Researcher: The starting design is a 78-residue minibinder against a cysteine methyltransferase from Actinomycetes.

Target: MPDLDDFAARVLDVVDQVPPGQVVTYGDIAEYLGDGGPRRVGAVMSRHGNAVPWWRVLRADGSPPPGLEREALEQYRAEGTPLRASGQRVDLARARWAG

Starting binder: SKEEELKRLRKRLYYYMGEIKVSPEKSTEISKLKMENKERIYKDPEFARRLVELVEKAAKDPKLTQEEFIEKLKKFFA

Co-folded model of the target and the binder:
């Protein structure tokens, strides 16, 4: 059977609950869980993120995951996620999920 | 226990869902379906087990199209 540890499962459980049009940062997830840090959350997302709405997890400056910008922006447009004027970053002030 | 079984089932669900490649539009649709049915996925072992079986079978079927997978999910959640 696949080896997915408890921390990873807890991260993915949080991401799976983020509604369309809303986002969280890697640090938000770590704070919500009271465990790990943004780096550990990022490692989980890199390894297992395809199983969940990974585009809803991003950096504190509103940047999509590196290397997935085009795909993530397609999702934000489809979900009505508020973007900054440049259209390159999410407007966290408007899009941030309260949990 | 029921809680431990549900956790194991969610881990399997995440693994097999991660093996299935879908377009951005279909990814959004799957997210909505899962969200609409979150209570049952998280709290009903029989429902969760059936979902895992469906997704595992889909992940192992090289001939199943993304469209066919989505239709199976829609019927399952209907």
């Amino acid at each position: 059977m696949p080896d997915l540890d408890d921390f990873a499962a807890r991260v993915l459980d949080v991401v799976d609950q983020v509604p369309p049009g809303q986002v969280v940062t890697y640090g938000d997830i770590a704070e919500y869980l009271g465990d790990g840090g943004p780096r550990r959350v990022g490692a989980v997302m890199s390894r297992h993120g395809n199983a969940v709405p990974w585009w809803r997890v991003l950096r504190a400056d509103g940047s999509p995951p590196p290397g997935l910008e085009r795909e993530a922006l397609e999702q934000y447009r489809a979900e009505g996620t508020p973007l900054r004027a440049s259209g390159q970053r999410v407007d966290l002030a408007r899009a941030r999920w309260a949990g | 226990s029921k809680e431990e079984e549900l956790k194991r089932l969610r881990k399997r669900l995440y693994y097999y869902m991660g093996e299935i490649k879908v377009s951005p539009e279909k990814s959004t649709e799957i997210s909505k379906l899962k969200m609409e049915n979150k209570e049952r996925i998280y709290k009903d072992p029989e429902f969760a087990r059936r979902l895992v079986e469906l997704v595992e079978k889909a992940a192992k079927d090289p001939k199943l199209t993304q469209e066919e997978f989505i239709e199976k999910l829609k019927k399952f959640f209907a």

How does it sit?

Modeller: Every structure here is predicted, and each effect reflects how the computed interface scores, with nothing measured. The binder's first helix lies against the target's N-terminal region, with Lys7, Arg10 and Lys11 pairing with target Asp6 or Asp13. Backbone at the end of that helix and in the following loop hydrogen-bonds to target Asn50. The second helix runs past target Trp55, Arg56, Gln75 and Glu79.

Researcher: What do the binder mutations Y14M and S31D do together?

Modeller: Tyr14, in the first helix, lies against target Leu12, Asp13, Ala51 and Val52 and hydrogen-bonds to Asp13. Ser31, in the second, hydrogen-bonds to target Arg56. The mutant scores far below the starting design. Met14 keeps some packing but no hydrogen bonds, while Asp31 pairs with target Arg56 but sits near the like charges of Asp16 and Glu79. Either mutation could be responsible.

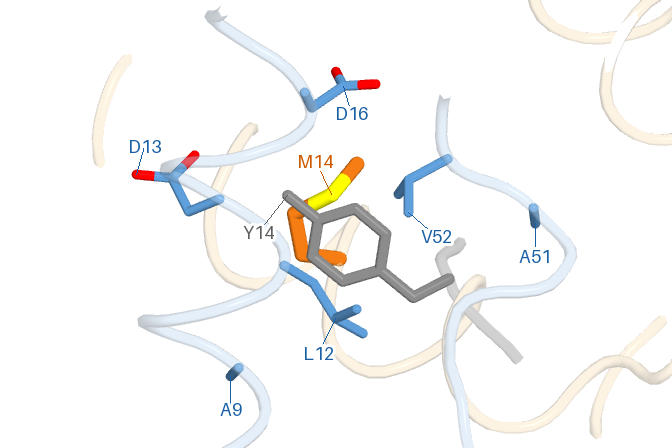
Y14M beside target Leu12, Asp13, Asp16, Ala51 and Val52, with the old side chain gray, the new one orange and target residues blue. In every panel, a dashed line is a polar contact in that particular model; the discussion ignores those that don't recur across predictions.

Researcher: And Y14E alone?

Modeller: This replaces the same ring and its bonds to target Asp13. It also scores far below the start. No reliable pose emerges, but a carboxylate would plausibly suit neither the hydrophobic neighbours nor the nearby aspartates.

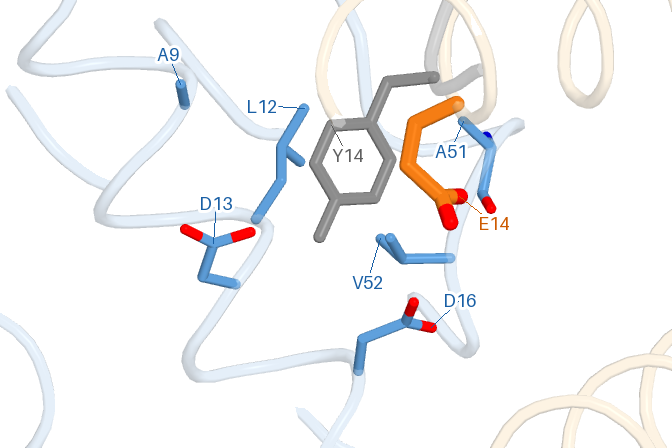
Y14E laid onto the earlier pose, near target Leu12, Asp13 and Asp16.

Researcher: What about K34N?

Modeller: Lys34, in the second helix, forms a salt bridge with target Asp16 and bonds to the backbone of target Ala51. The mutant scores level with the start, which remains the running best. Asn34 only grazes target Asn50 and Ala51, but the pose shifts, and new contacts elsewhere may compensate.

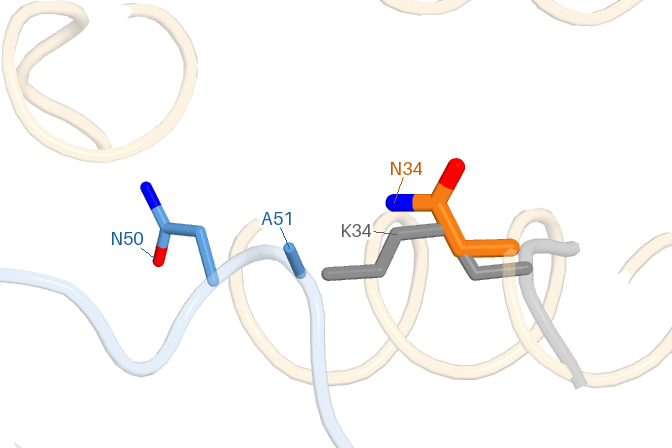
K34N near target Asn50 and Ala51, with the old binder laid onto the new pose.

Researcher: What happens with V55A?

Modeller: Val55 sits in the binder's third helix, with no consistent target contact. This mutant scores above the start and becomes the running best. Ala55 makes no steady contact either, but the pose shifts: binder Tyr14 gains target Leu4 and Asp16 while leaving Ala51, and a backbone bond to target Asn50 passes from binder Gly18 to Met17. Altered packing within the binder may be the cause.

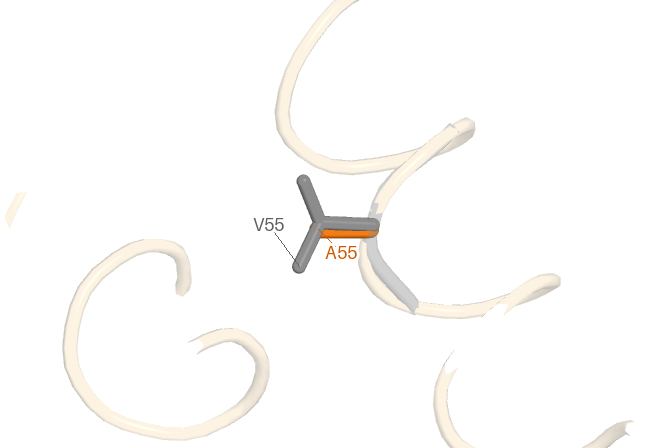
V55A, with the old binder laid onto the new pose and no target residue close enough to draw.

Researcher: With Ala55 carried forward, how does S27W fare?

Modeller: In this pose Ser27, in the second helix, hydrogen-bonds to target Trp54 and the backbone of target Asn50. The mutant falls far below the running best. Trp27 rests against target Trp54 and Trp55 but makes neither bond, suggesting that bulk cannot replace a small, well-placed hydroxyl.

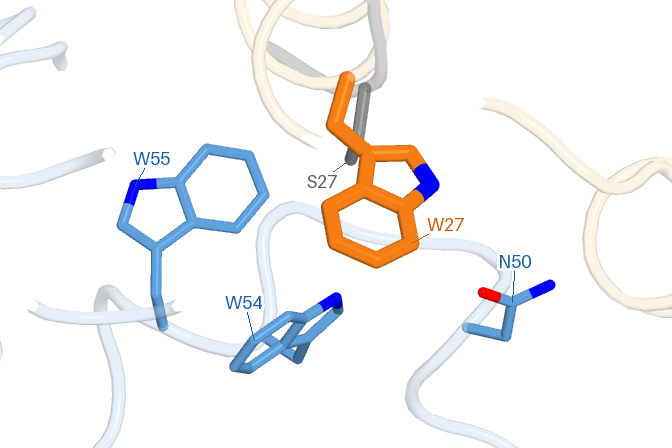
S27W near target Asn50, Trp54 and Trp55, with the old binder laid onto the new pose.

Researcher: And M17L?

Modeller: Met17, late in the first helix, touches target Ala51 and bonds through its backbone to target Asn50. The score is about unchanged, so methionine stays. Leucine preserves both contacts, probably because one needs only backbone and the other a hydrophobic side chain.

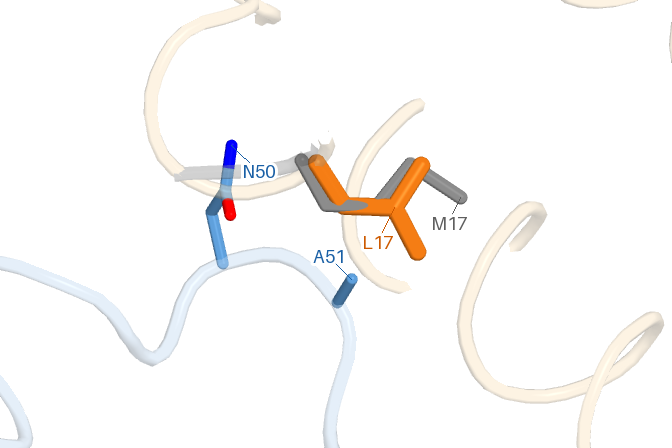
M17L beside target Asn50 and Ala51.

Researcher: What does P24H do?

Modeller: Pro24, at the start of the second helix, leans on target Leu68 and Glu71. The mutant scores far below the running best. His24 touches the same pair, so those contacts don't explain it. Binder Ile30 and Ser31 lose packing against the target's loop, which hints that proline's rigidity helps position the helix.

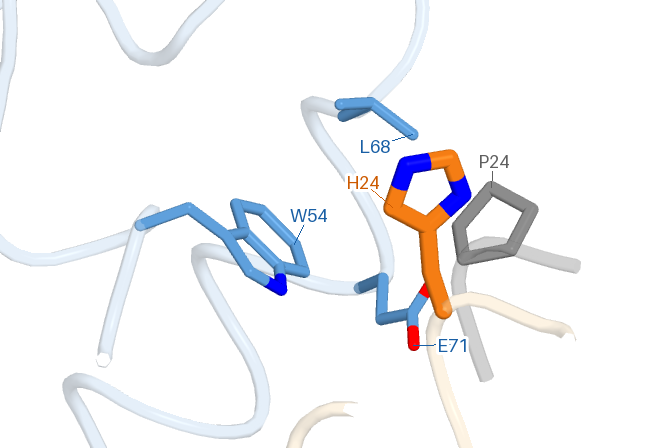
P24H beside target Trp54, Leu68 and Glu71.

Researcher: How about K11Y?

Modeller: Lys11, in the first helix, lies across target Leu4 and Ala9. Tyrosine puts the design far below the running best. It keeps only target Ala9, and binder Tyr14 loses its bond to the backbone of target Asp13. A flexible, positive side chain probably fits this acidic stretch better than a stiff ring.

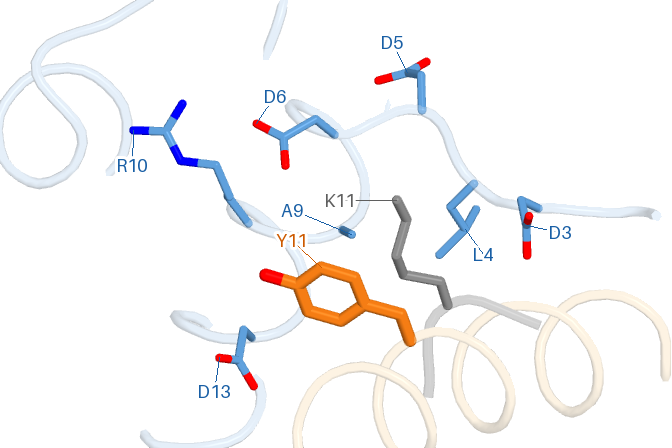
K11Y near target Leu4, Asp6, Ala9 and Asp13.

Researcher: And I30K?

Modeller: Ile30, in the second helix, covers target Ala51. This mutant scores far below the running best too. Lys30 still touches that alanine and adds a hydrogen bond to target Asn50, but binder Met17 loses its backbone bond there. The charged newcomer may disturb a loop that was already well held.

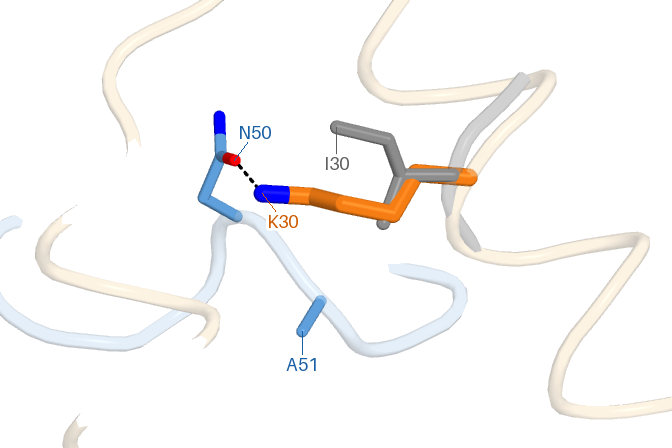
I30K beside target Asn50 and Ala51.

Researcher: What comes of T28V?

Modeller: Thr28, in the second helix, nestles against target Trp54, Trp55 and Gln75. The mutant scores above the running best and takes its place. Val28 keeps the same neighbours. It has threonine's shape with a methyl in place of the hydroxyl, which likely suits the tryptophan rings better.

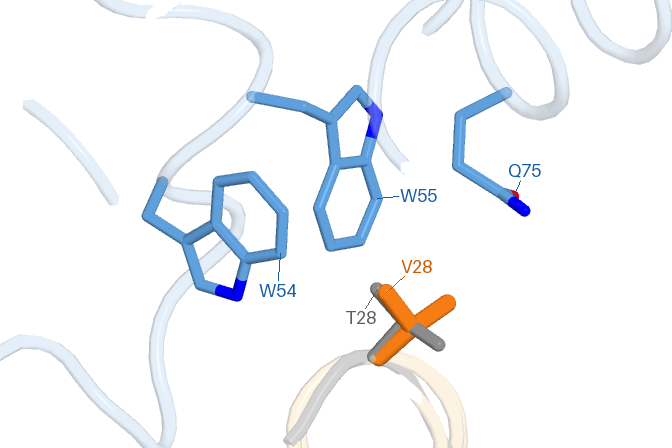
T28V beside target Trp54, Trp55 and Gln75.

Researcher: On top of V55A and T28V, what do Y16A and K38R do?

Modeller: Tyr16, in the first helix, just brushes target Pro2, and Lys38, in the second, bonds to the backbone of target Asp16. The pair scores on a par with the running best and is not kept. Ala16 has no lasting contact, and Arg38 only skims target Asp16 and Gln17. Both positions seem peripheral.

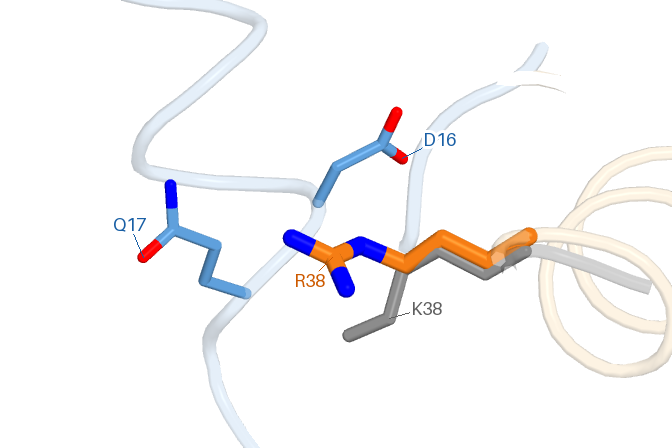
K38R near target Asp16 and Gln17.

Researcher: What about Y42L?

Modeller: Tyr42, far along the second helix, hydrogen-bonds to target Asp16. The score hardly moves, and tyrosine stays. Leu42 makes no steady contact, while binder Lys34 regains its bond to the backbone of target Ala51. The tyrosine's bond appears dispensable.

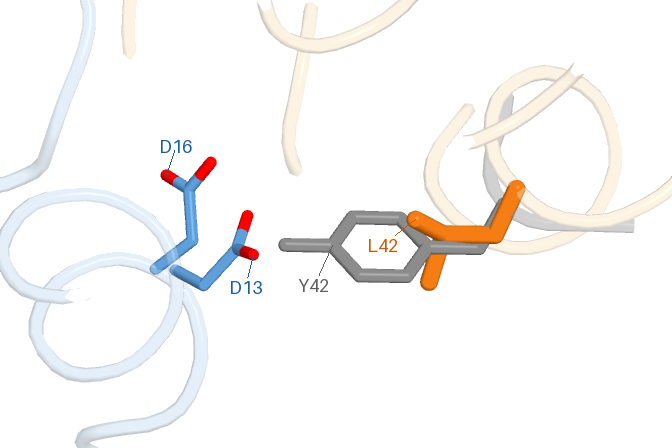
Y42L near target Asp13 and Asp16.

Researcher: And E25K with M35E?

Modeller: Both are in the second helix, where Glu25 has no regular partner and Met35 rests on target Asp16 and Pro53. This mutant scores above the running best, and both mutations are carried forward. Lys25 lightly touches target Glu71, Glu35 forms a salt bridge with target Arg56, and binder Lys32 gains one with target Glu79. Better charge matching is the likely reason, though neither mutation can be credited alone.

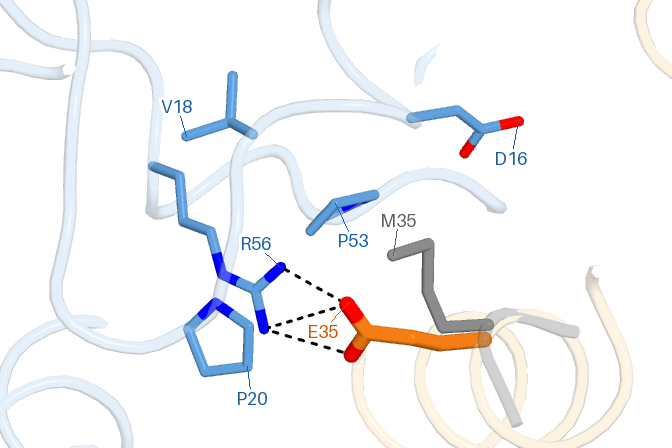
M35E near target Asp16, Pro53 and Arg56.

Researcher: How does Y15W fare?

Modeller: Tyr15, in the first helix, lies against target Pro2 and Leu4. The mutant roughly ties with the running best and is not adopted. Trp15 holds those contacts and reaches target His48, so either ring seems adequate.

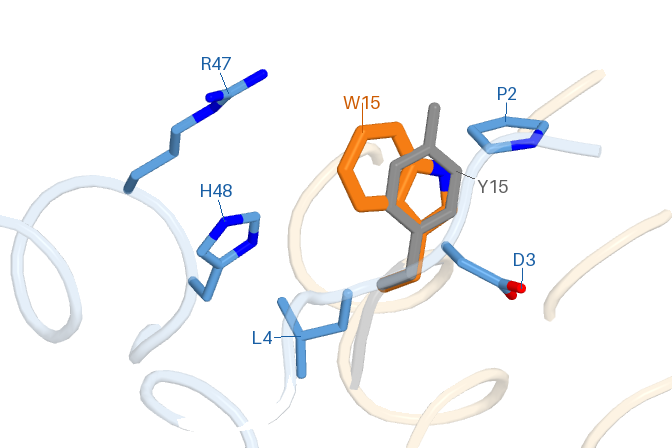
Y15W beside target Pro2, Leu4 and His48.

Researcher: What about G18Y with S31P?

Modeller: Gly18, ending the first helix, is just within reach of target Arg47, His48 and Asn50. Binder Ser31 fits against target Ala51, Val52 and Trp55, bonding to the Val52 backbone. Together the mutations score far below the running best, with no dependable pose. Tyrosine may crowd the target, and proline may distort the second helix, but their effects cannot be separated.

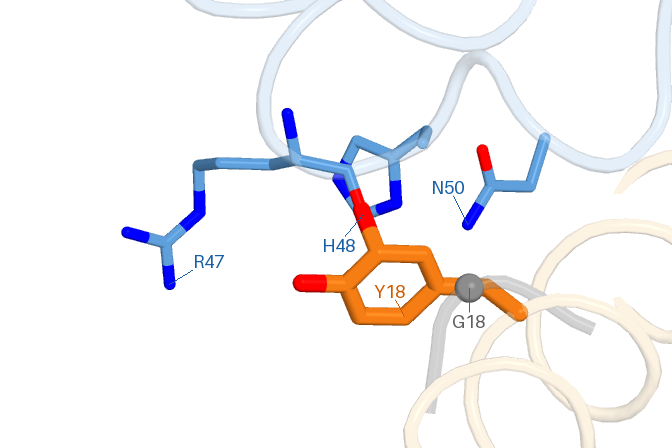
G18Y near target Arg47, His48 and Asn50.

Researcher: And S27N?

Modeller: Ser27 still bonds to target Trp54 and the Asn50 backbone. With asparagine, the score lands far below the running best. Asn27 touches target Asn50 but makes neither bond, and binder Ile30 loses target Ala51. As with tryptophan, the inference is that serine's size and geometry matter, and polarity alone is not enough.

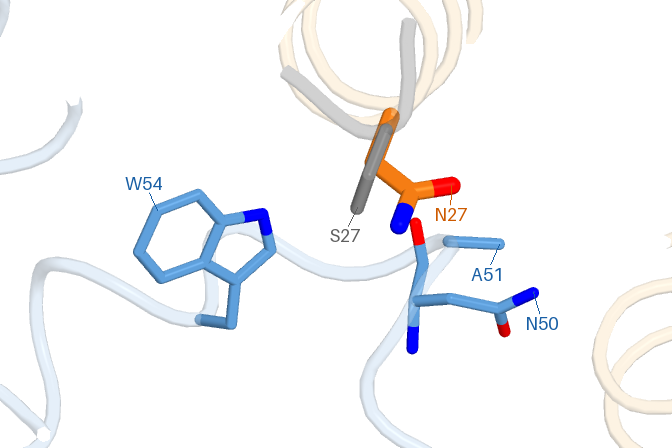
S27N beside target Asn50, Ala51 and Trp54.

Researcher: What does Y42S do?

Modeller: It removes the tyrosine bonded to target Asp16. The mutant scores about even with the running best, which stands. Ser42 has no stable contact, and binder Lys11 loses a salt bridge to target Asp6. Like leucine, serine suggests that this position contributes little.

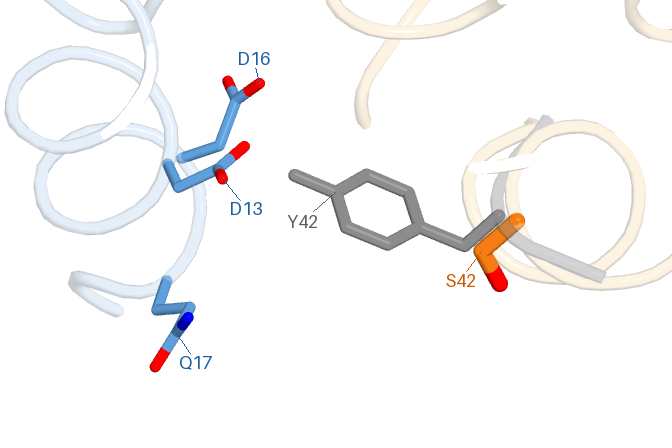
Y42S near target Asp13, Asp16 and Gln17.

Researcher: And M17L on the current running best?

Modeller: Met17 still meets target Ala51 and bonds through its backbone to target Asn50. Again the score is essentially unchanged, and methionine stays. Leu17 keeps both contacts, so the two side chains look interchangeable in either background.

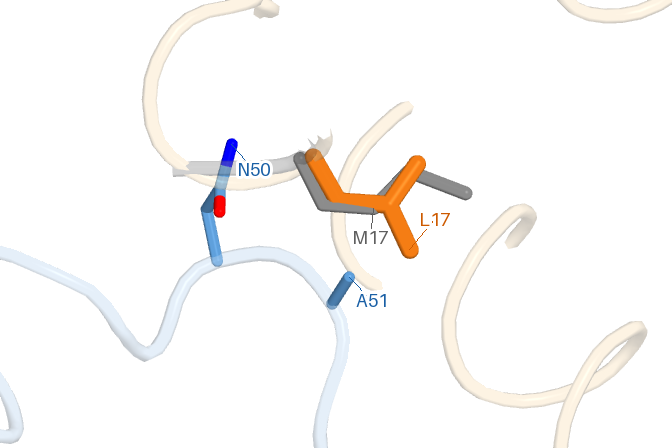
M17L next to target Asn50 and Ala51.

Researcher: Which design is best overall?

Modeller: The one carrying E25K, T28V, M35E and V55A. It scores far above the start, and its interface is predicted with confidence.

Final binder: SKEEELKRLRKRLYYYMGEIKVSPKKSVEISKLKEENKERIYKDPEFARRLVELAEKAAKDPKLTQEEFIEKLKKFFA

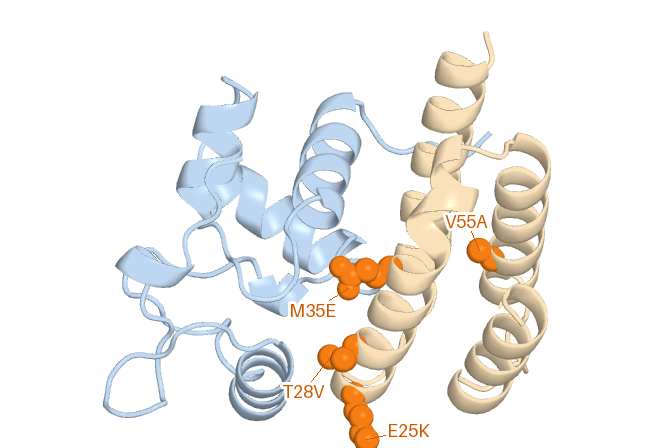
The final complex, with the target pale blue, the binder pale orange and side chains that differ from the start as orange spheres.

Researcher: So what does this target want from a binder?

Modeller: The predictions favor a close fit around the target's loop from Asn50 to Val52. On the binder, that means backbone bonds from Met17 and Ile20, a small hydroxyl at position 27 and a hydrophobic side chain at 30. They also favor Tyr14, which combines packing with bonds to target Asp13 and Asp16, along with a flexible Lys11 and a rigid Pro24.

Nonpolar valine is preferred at binder position 28, against the target's tryptophans. Lys25 and Glu35 are favored as a pair, facing target Glu71 and Arg56, and binder Ala55 seems to help indirectly. Binder positions 15, 16, 17, 34, 38 and 42 tolerate the substitutions tried.

For predicted binding, avoid burying charge at binder positions 14 or 30, enlarging Ser27, or putting aromatic rings at 11 or 24. Keeping Gly18 and Ser31 is prudent, although the evidence for both comes only from paired mutations.